User: What surface does this binder cover? The target is a Peptidase C51 domain-containing protein from Hyphomicrobiales, and the binder is an 88-residue minibinder.

Target: MDQLAALNTPTSSTPSSNRIVGGRPAGCPSAFCGCGAALRVFGRIVPELNLAANWLRFPRTSPAPGMVAARRGHVFVLEQHVGGDVWMAYDANSGGHTTRIHARSLRGYTVVNPRGAEI

Starting binder: NPGYALSEENLRFVLEPENVQESIAILEREARDPLMSPLDRRTDREFARVLKRARDSPGGAEYLRRFLEENDEHAELFFAFLHELRNR

Co-folded model of the target and the binder:
């Protein structure tokens, strides 16, 4: 049974914590985390950024909406702070050939500013 | 970078003894790193096990190819190691 929405009370309970928003974007390779992130951030494919590790060339920054978390083998876009190290992420190639918006931890990731000067 | 392919050449290159051993060592170190999330530690641990099985099996390249076709997150790691190994 769906709970009736309490329109006058913002719920602080977990938002839909795992929402599939798409599959592999057209033009992206099968390993598409970097390609999907570039489409989200820049609105276009940037072939050099298909490789997650190349995101680490951007300047490091504090976590904020629109910044990107990157490590060897994965990259995701920060959408909204949940608490502590946890953010709602635009997370391309996050299982089942899908792009998800869901909570992810920043632990083990370097946060970068993709609109900063490349280093 | 444009050609992420699970070609026989790329699979065999990653599975060359020095290459696969270095990749396994990195993954095992990451899998034990308390500064990484449990999800990412599990991903790295699982891929280390897959690489060991492929290294130790006749037909390991074909086993690895089939595994990577079904496992997107491990395919990302495979291509990361392939790139790093080719650009040393």

Expert: It covers two neighbouring patches. One, lined by target Ala31, Phe32, Cys33, Gly73 and Asn93 and flanked by Leu51 and His97, receives the binder's fifth helix. The other is positively charged, with target Arg71, Arg72 and Arg104 facing acidic binder side chains. All structures and binding effects discussed here are inferred by computation, not measured.

User: Would the binder bind better or worse after E76Q+H83Q?

Expert: Worse, according to the prediction. Both swaps are in the fifth helix. Binder Glu76 hydrogen-bonds to target Asn93 and the backbone of Phe32 and Cys33, whereas Gln76 bonds to the backbone of Ala31, Asn50 and Ala52. Binder His83 rests against target Leu51, which Gln83 only grazes. The pose changes too, and this round cannot apportion the blame.

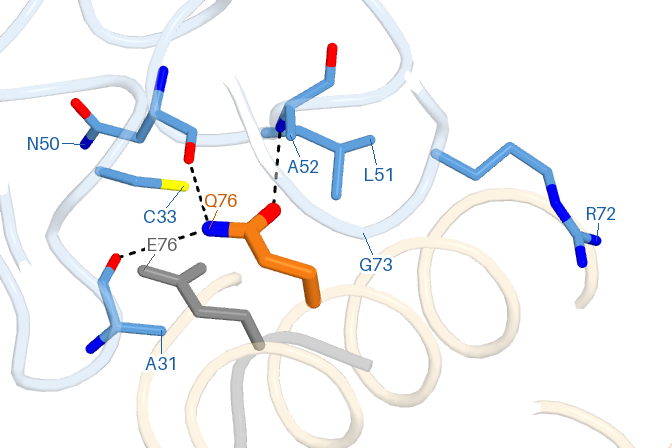
E76Q near target Ala31, Cys33, Asn50 and Ala52, with the old side chain gray, the new one orange and target residues blue. These views use one predicted model apiece and draw its polar contacts as dashes; the text counts only contacts that most of the models share.

User: Relative to the starting design, would E46D be expected to raise or lower binding?

Expert: Raise it, the prediction says. Neither side chain at this third-helix position keeps a steady hold on the target. Elsewhere, binder Asp72 gains a backbone hydrogen bond to target Asn93 and loses one to the backbone of His97, but the contacts offer no clear explanation. This becomes the template, the best design so far, on which new swaps are made.

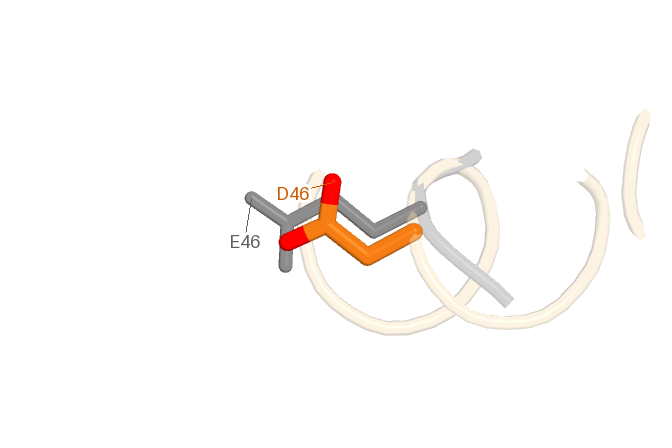
E46D, with no target residue near enough to draw.

User: Would L35A+H83Q tighten or loosen the grip on the target?

Expert: Loosen it, as modelled. Binder loop position 35 keeps its backbone hydrogen bond with target Gly108, and Gln83 lies against target Leu51 as histidine does. The contacts leave the loss unexplained.

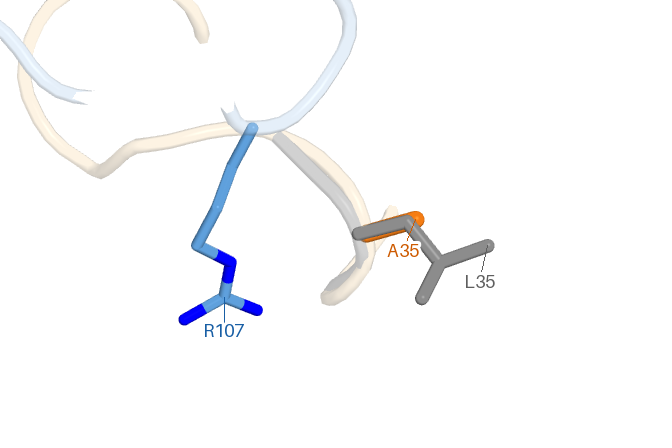
L35A beside target Arg107.

User: Does the binder bind better with E76Q alone?

Expert: No, it is predicted to bind far worse. Binder Gln76 trades the bonds to target Phe32, Cys33 and Asn93 for bonds to the backbone of Asn50 and Ala52. The pose shifts, and binder Glu30 loses its salt bridge to target Arg71. Glutamine replaces a hydrogen-bond-accepting oxygen with a donor group and removes the charge, which probably spoils the match.

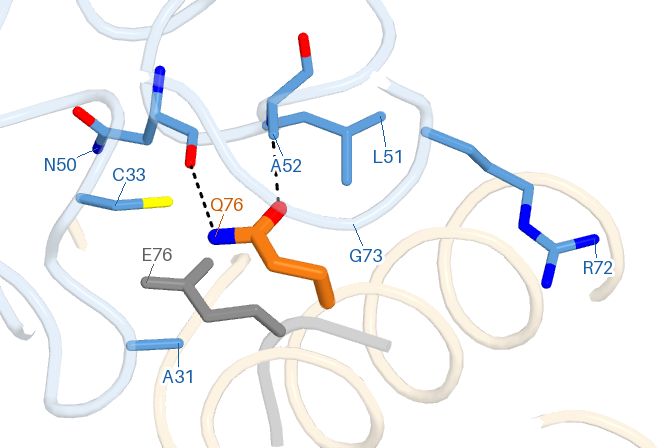
E76Q among target Cys33, Asn50, Ala52 and Gly73.

User: Tell me whether the S37D+E76Q variant gains or loses affinity.

Expert: It loses a great deal of predicted affinity. In the binder's loop, Asp37 leans on target Arg107, which serine only brushes. Binder Gln76 again gives up the bonds to target Phe32, Cys33 and Asn93. Given its effect alone, E76Q is the likely cause.

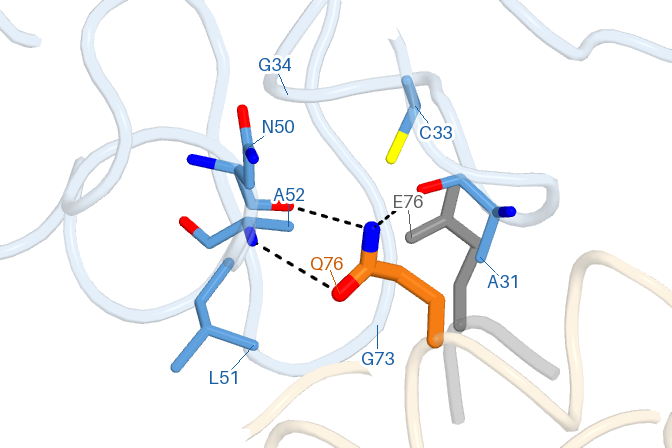
E76Q with target Ala31, Cys33, Asn50 and Ala52.

User: Would binding be better or worse after D72T+E84G?

Expert: Far worse, in the prediction. In the template's fifth helix, Asp72 hydrogen-bonds to target His97 and Asn93, and Glu84 forms a salt bridge with target Arg72. The variant cannot be placed reliably, so its contacts are unknown. Two charges disappear, and both new residues are poor helix formers, but either swap could be responsible.

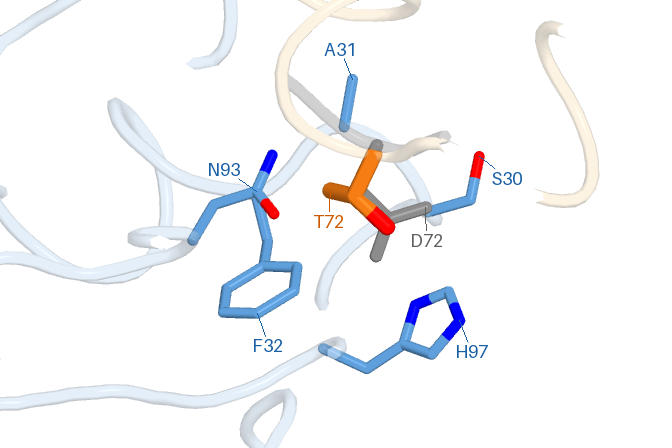
D72T, laid onto the earlier design's pose, near target Ser30, Phe32, Asn93 and His97.

User: Relative to the template, would S37D+A75Q be expected to raise or lower binding?

Expert: It is expected to raise it. Binder Asp37 turns a glancing loop contact into a salt bridge with target Arg104 and a hydrogen bond to the backbone of Ser105. Binder Gln75, in the fifth helix, only skims target Ser30 and Ala31. Some contacts go, including the bond from binder Leu35 to target Gly108. The new charge pair is a plausible source of the gain, though neither swap is isolated. Both join the template.

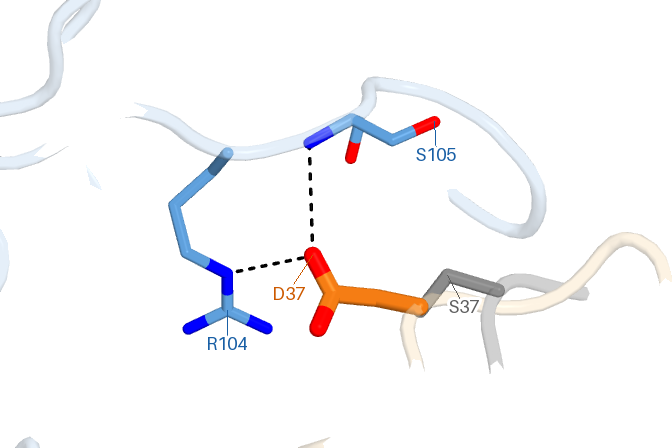
S37D beside target Arg104 and Ser105.

User: Would E76Q tighten or loosen this template's grip?

Expert: Loosen it greatly, as computed. Binder Gln76 switches its hydrogen bonds to the backbone of target Ala31, Asn50 and Ala52, and binder Asp37 loses its bond to target Ser105. The new bonds seem a poor substitute for glutamate's.

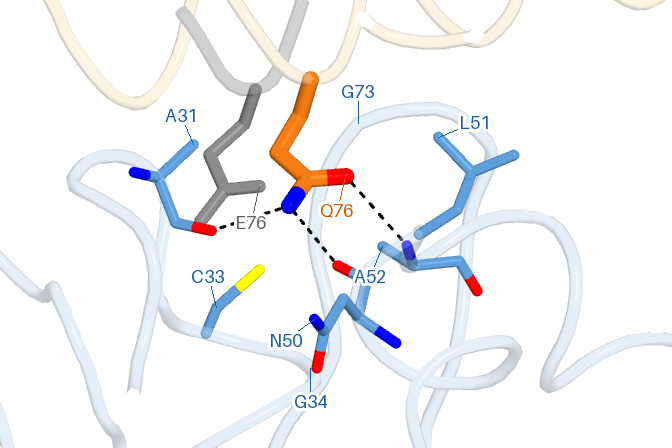
E76Q surrounded by target Ala31, Cys33, Asn50 and Ala52.

User: Does the binder bind better with Q21N+L35A?

Expert: No, predicted binding is about the same. Binder position 21, in the second helix, has no lasting target contact either way. Binder Ala35 regains the backbone bond with target Gly108, while binder Asp37 loses its bond to target Ser105. The leucine side chain looks dispensable, but the template stays as it is.

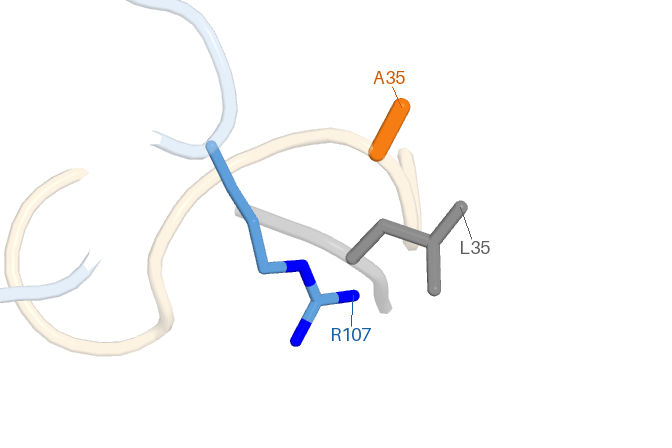
L35A next to target Arg107.

User: Tell me whether the H83Q variant gains or loses affinity.

Expert: It loses affinity, by a wide predicted margin. Binder Gln83 forms a hydrogen bond to target Asn54 but gives up histidine's contact with target Leu51. Binder Leu39 also leaves target Arg104. An added hydrogen bond need not mean a better interface.

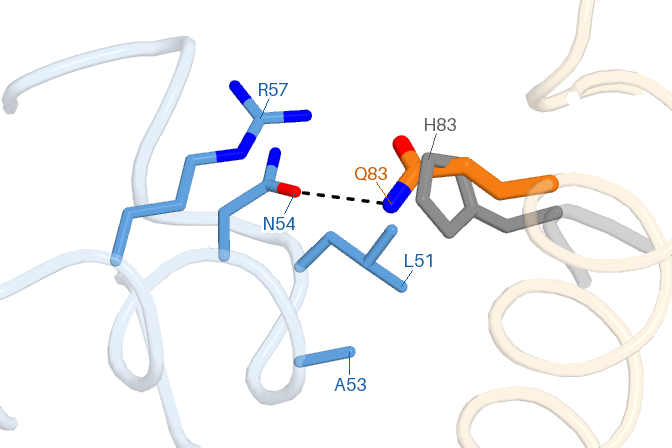
H83Q near target Leu51, Asn54 and Arg57.

User: Would the current template bind better or worse after L35A+H83Q?

Expert: Far worse, the modelling suggests. Binder Ala35 bonds to the backbone of target Gly108, and Gln83 both touches target Leu51 and bonds to Asn54. Simply losing touch with Leu51 therefore cannot explain glutamine's record. Histidine's flat ring may cover that leucine better than a flexible amide does.

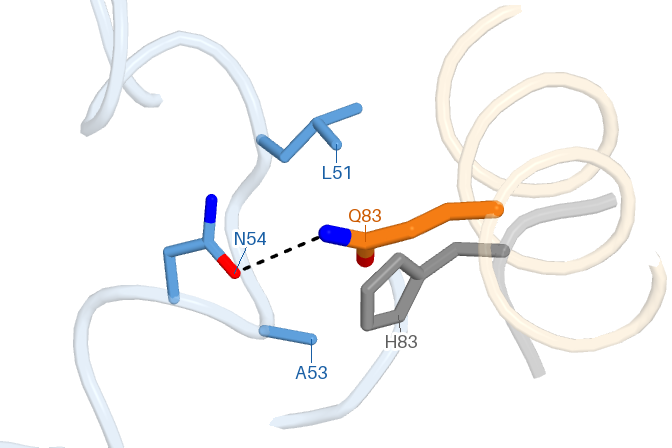
H83Q with target Leu51, Ala53 and Asn54.

User: Would L35G+E76N be expected to raise or lower binding?

Expert: Lower it sharply, by the prediction. Binder Gly35 makes the backbone bond with target Gly108. Binder Asn76 keeps the bond to target Asn93 but loses those to Phe32 and Cys33. Shorter and neutral, asparagine probably cannot replace glutamate there, although glycine's flexibility may also contribute.

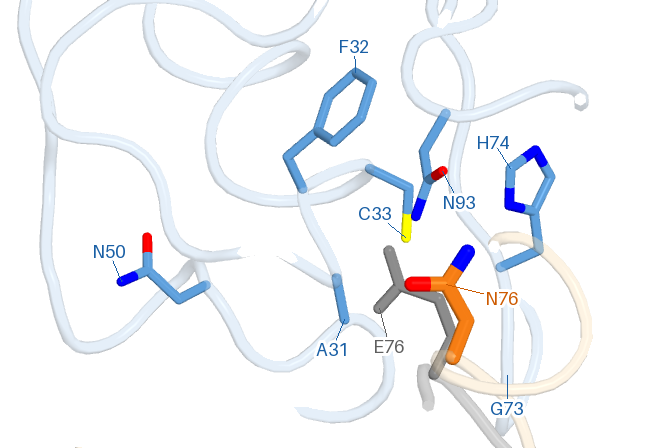
E76N among target Phe32, Cys33, Gly73 and Asn93.

User: Would L35A+E76Q tighten or loosen the grip?

Expert: Loosen the modelled grip considerably. Binder Ala35 recovers the bond with target Gly108, but Gln76 again turns to target Ala31, Asn50 and Ala52. Binder Asp37 also loses its links to target Arg104 and Ser105. The outcome resembles that of E76Q alone.

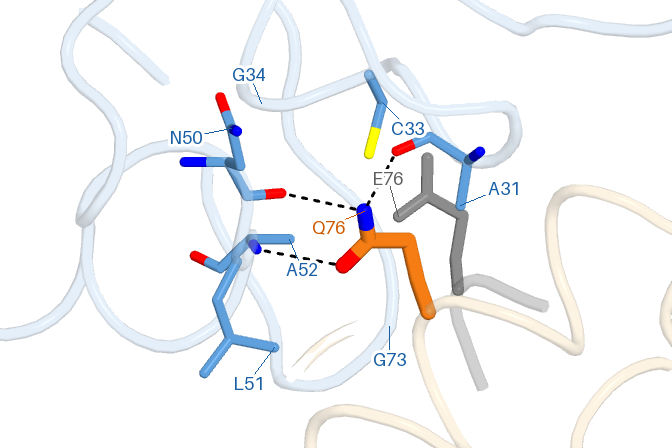
E76Q beside target Ala31, Cys33, Asn50 and Ala52.

User: Does the binder bind better with P58S+E76Q?

Expert: No, its computed binding is far worse. Binder position 58 lies in a loop where neither proline nor serine steadily meets the target. Binder Gln76 lacks glutamate's bonds to target Phe32, Cys33 and Asn93, which probably accounts for this round.

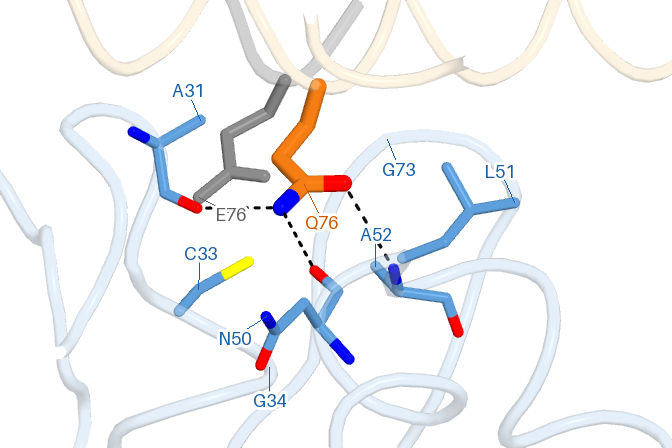
E76Q near target Ala31, Cys33, Ala52 and Gly73.

User: Tell me whether the E30D+D72F variant gains or loses affinity.

Expert: It gains predicted affinity. Binder Asp30, in the second helix, preserves the salt bridges to target Arg71 and Arg72. Binder Phe72 gives up aspartate's hydrogen bond to target His97, but still lies against Ser30 and His97, keeps the backbone bond to Asn93 and now reaches Phe32. An aromatic ring plausibly suits a spot bordered by two other rings. Both swaps enter the template.

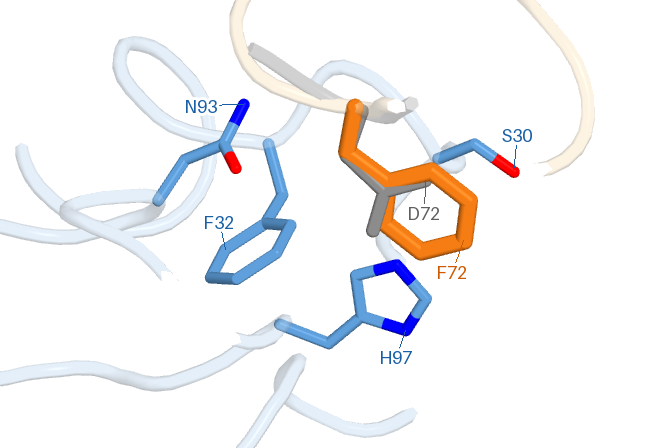
D72F with target Ser30, Phe32, Asn93 and His97.

User: Would the binder bind better or worse after N1Y+E76P?

Expert: Much worse, as predicted. At the binder's tip, Tyr1 only brushes the target around Pro47 and Asn50, much like asparagine. Binder Pro76 still sits against target Ala31, Cys33 and Gly73 but makes none of glutamate's hydrogen bonds. Proline may also strain the helix, making it the likelier culprit.

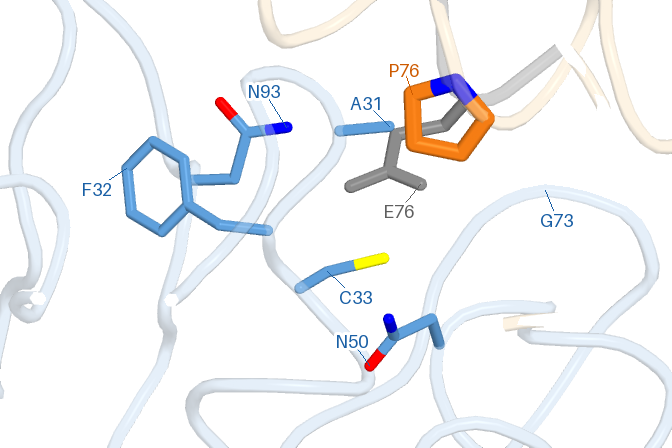
E76P among target Ala31, Phe32, Cys33 and Asn93.

User: Relative to the template, would R29K be expected to raise or lower binding?

Expert: Neither; binding is expected to stay about the same. Binder Arg29, in the second helix, sits near target Arg72, another positive charge, while Lys29 has no steady contact. Any relief from repulsion may be small, or offset as binder Asp37 eases away from target Ser105. The template keeps arginine.

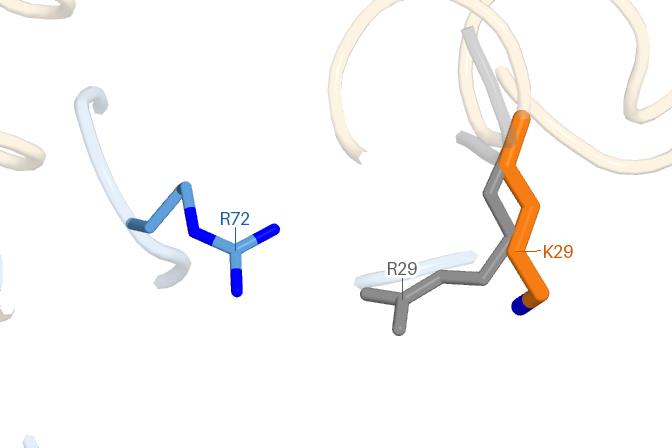
R29K beside target Arg72.

User: Would F72D tighten or loosen the grip?

Expert: Loosen it, in the model. Binder Asp72 restores the hydrogen bond to target His97 but loses contact with Phe32. Because binder Asp30 stays in place, this reversal shows that phenylalanine itself helps the prediction, probably through its larger nonpolar surface.

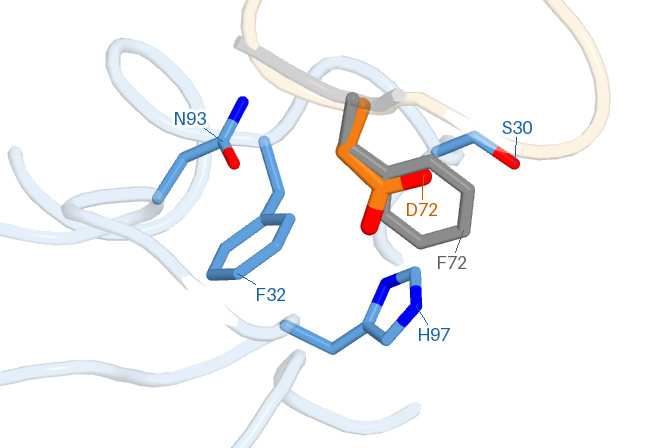
F72D near target Ser30, Phe32, Asn93 and His97.

User: Does the binder bind better with A80L?

Expert: No, the prediction is far worse. Binder Ala80, in the fifth helix, sits directly against target Arg72. The leucine variant has no dependable pose, so the reason is uncertain, but a larger side chain may keep the helix from seating.

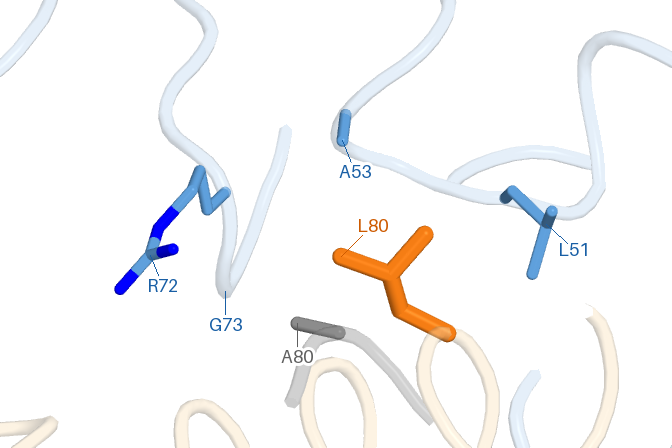
A80L with target Leu51, Ala53, Arg72 and Gly73.

User: Which design comes out best overall?

Expert: The one carrying E30D+S37D+E46D+D72F+A75Q. It is predicted to bind far better than the start, and its interface is modelled with confidence.

Final binder: NPGYALSEENLRFVLEPENVQESIAILERDARDPLMDPLDRRTDRDFARVLKRARDSPGGAEYLRRFLEENFEHQELFFAFLHELRNR

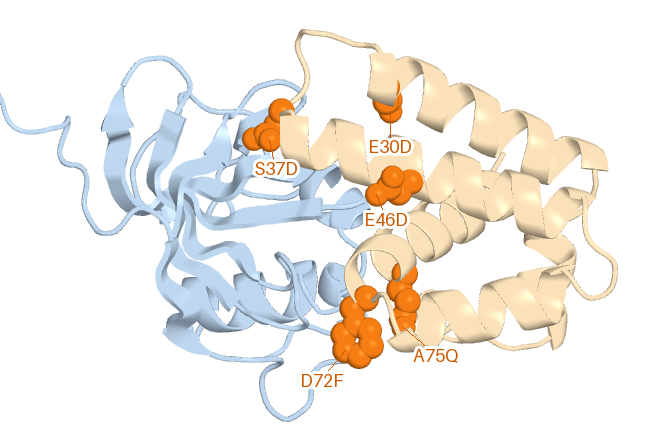
The whole final complex, with the target pale blue, the binder pale orange and side chains that differ from the start as orange spheres.

User: What does this target want from a binder?

Expert: The predictions favor a fifth helix anchored by binder Glu76, whose carboxylate bonds to target Asn93 and the backbone of Phe32 and Cys33. Along that helix, they favor an aromatic Phe72 against target Phe32 and His97, a small Ala80 against target Arg72, and His83 over target Leu51.

Across the basic patch, the favored design presents acids. Binder Asp30, Asp44 and Glu84 between them pair with target Arg71 and Arg72, and binder Asp37 and Asp40 with target Arg104, though their separate contributions are unresolved. Binder Asp46 is favored for reasons the contacts do not reveal.

The predictions argue against glutamine at binder position 76 or 83, leucine at 80 and a return to aspartate at 72. On the evidence of paired swaps, they also disfavor asparagine or proline at 76, and threonine at 72 together with glycine at 84.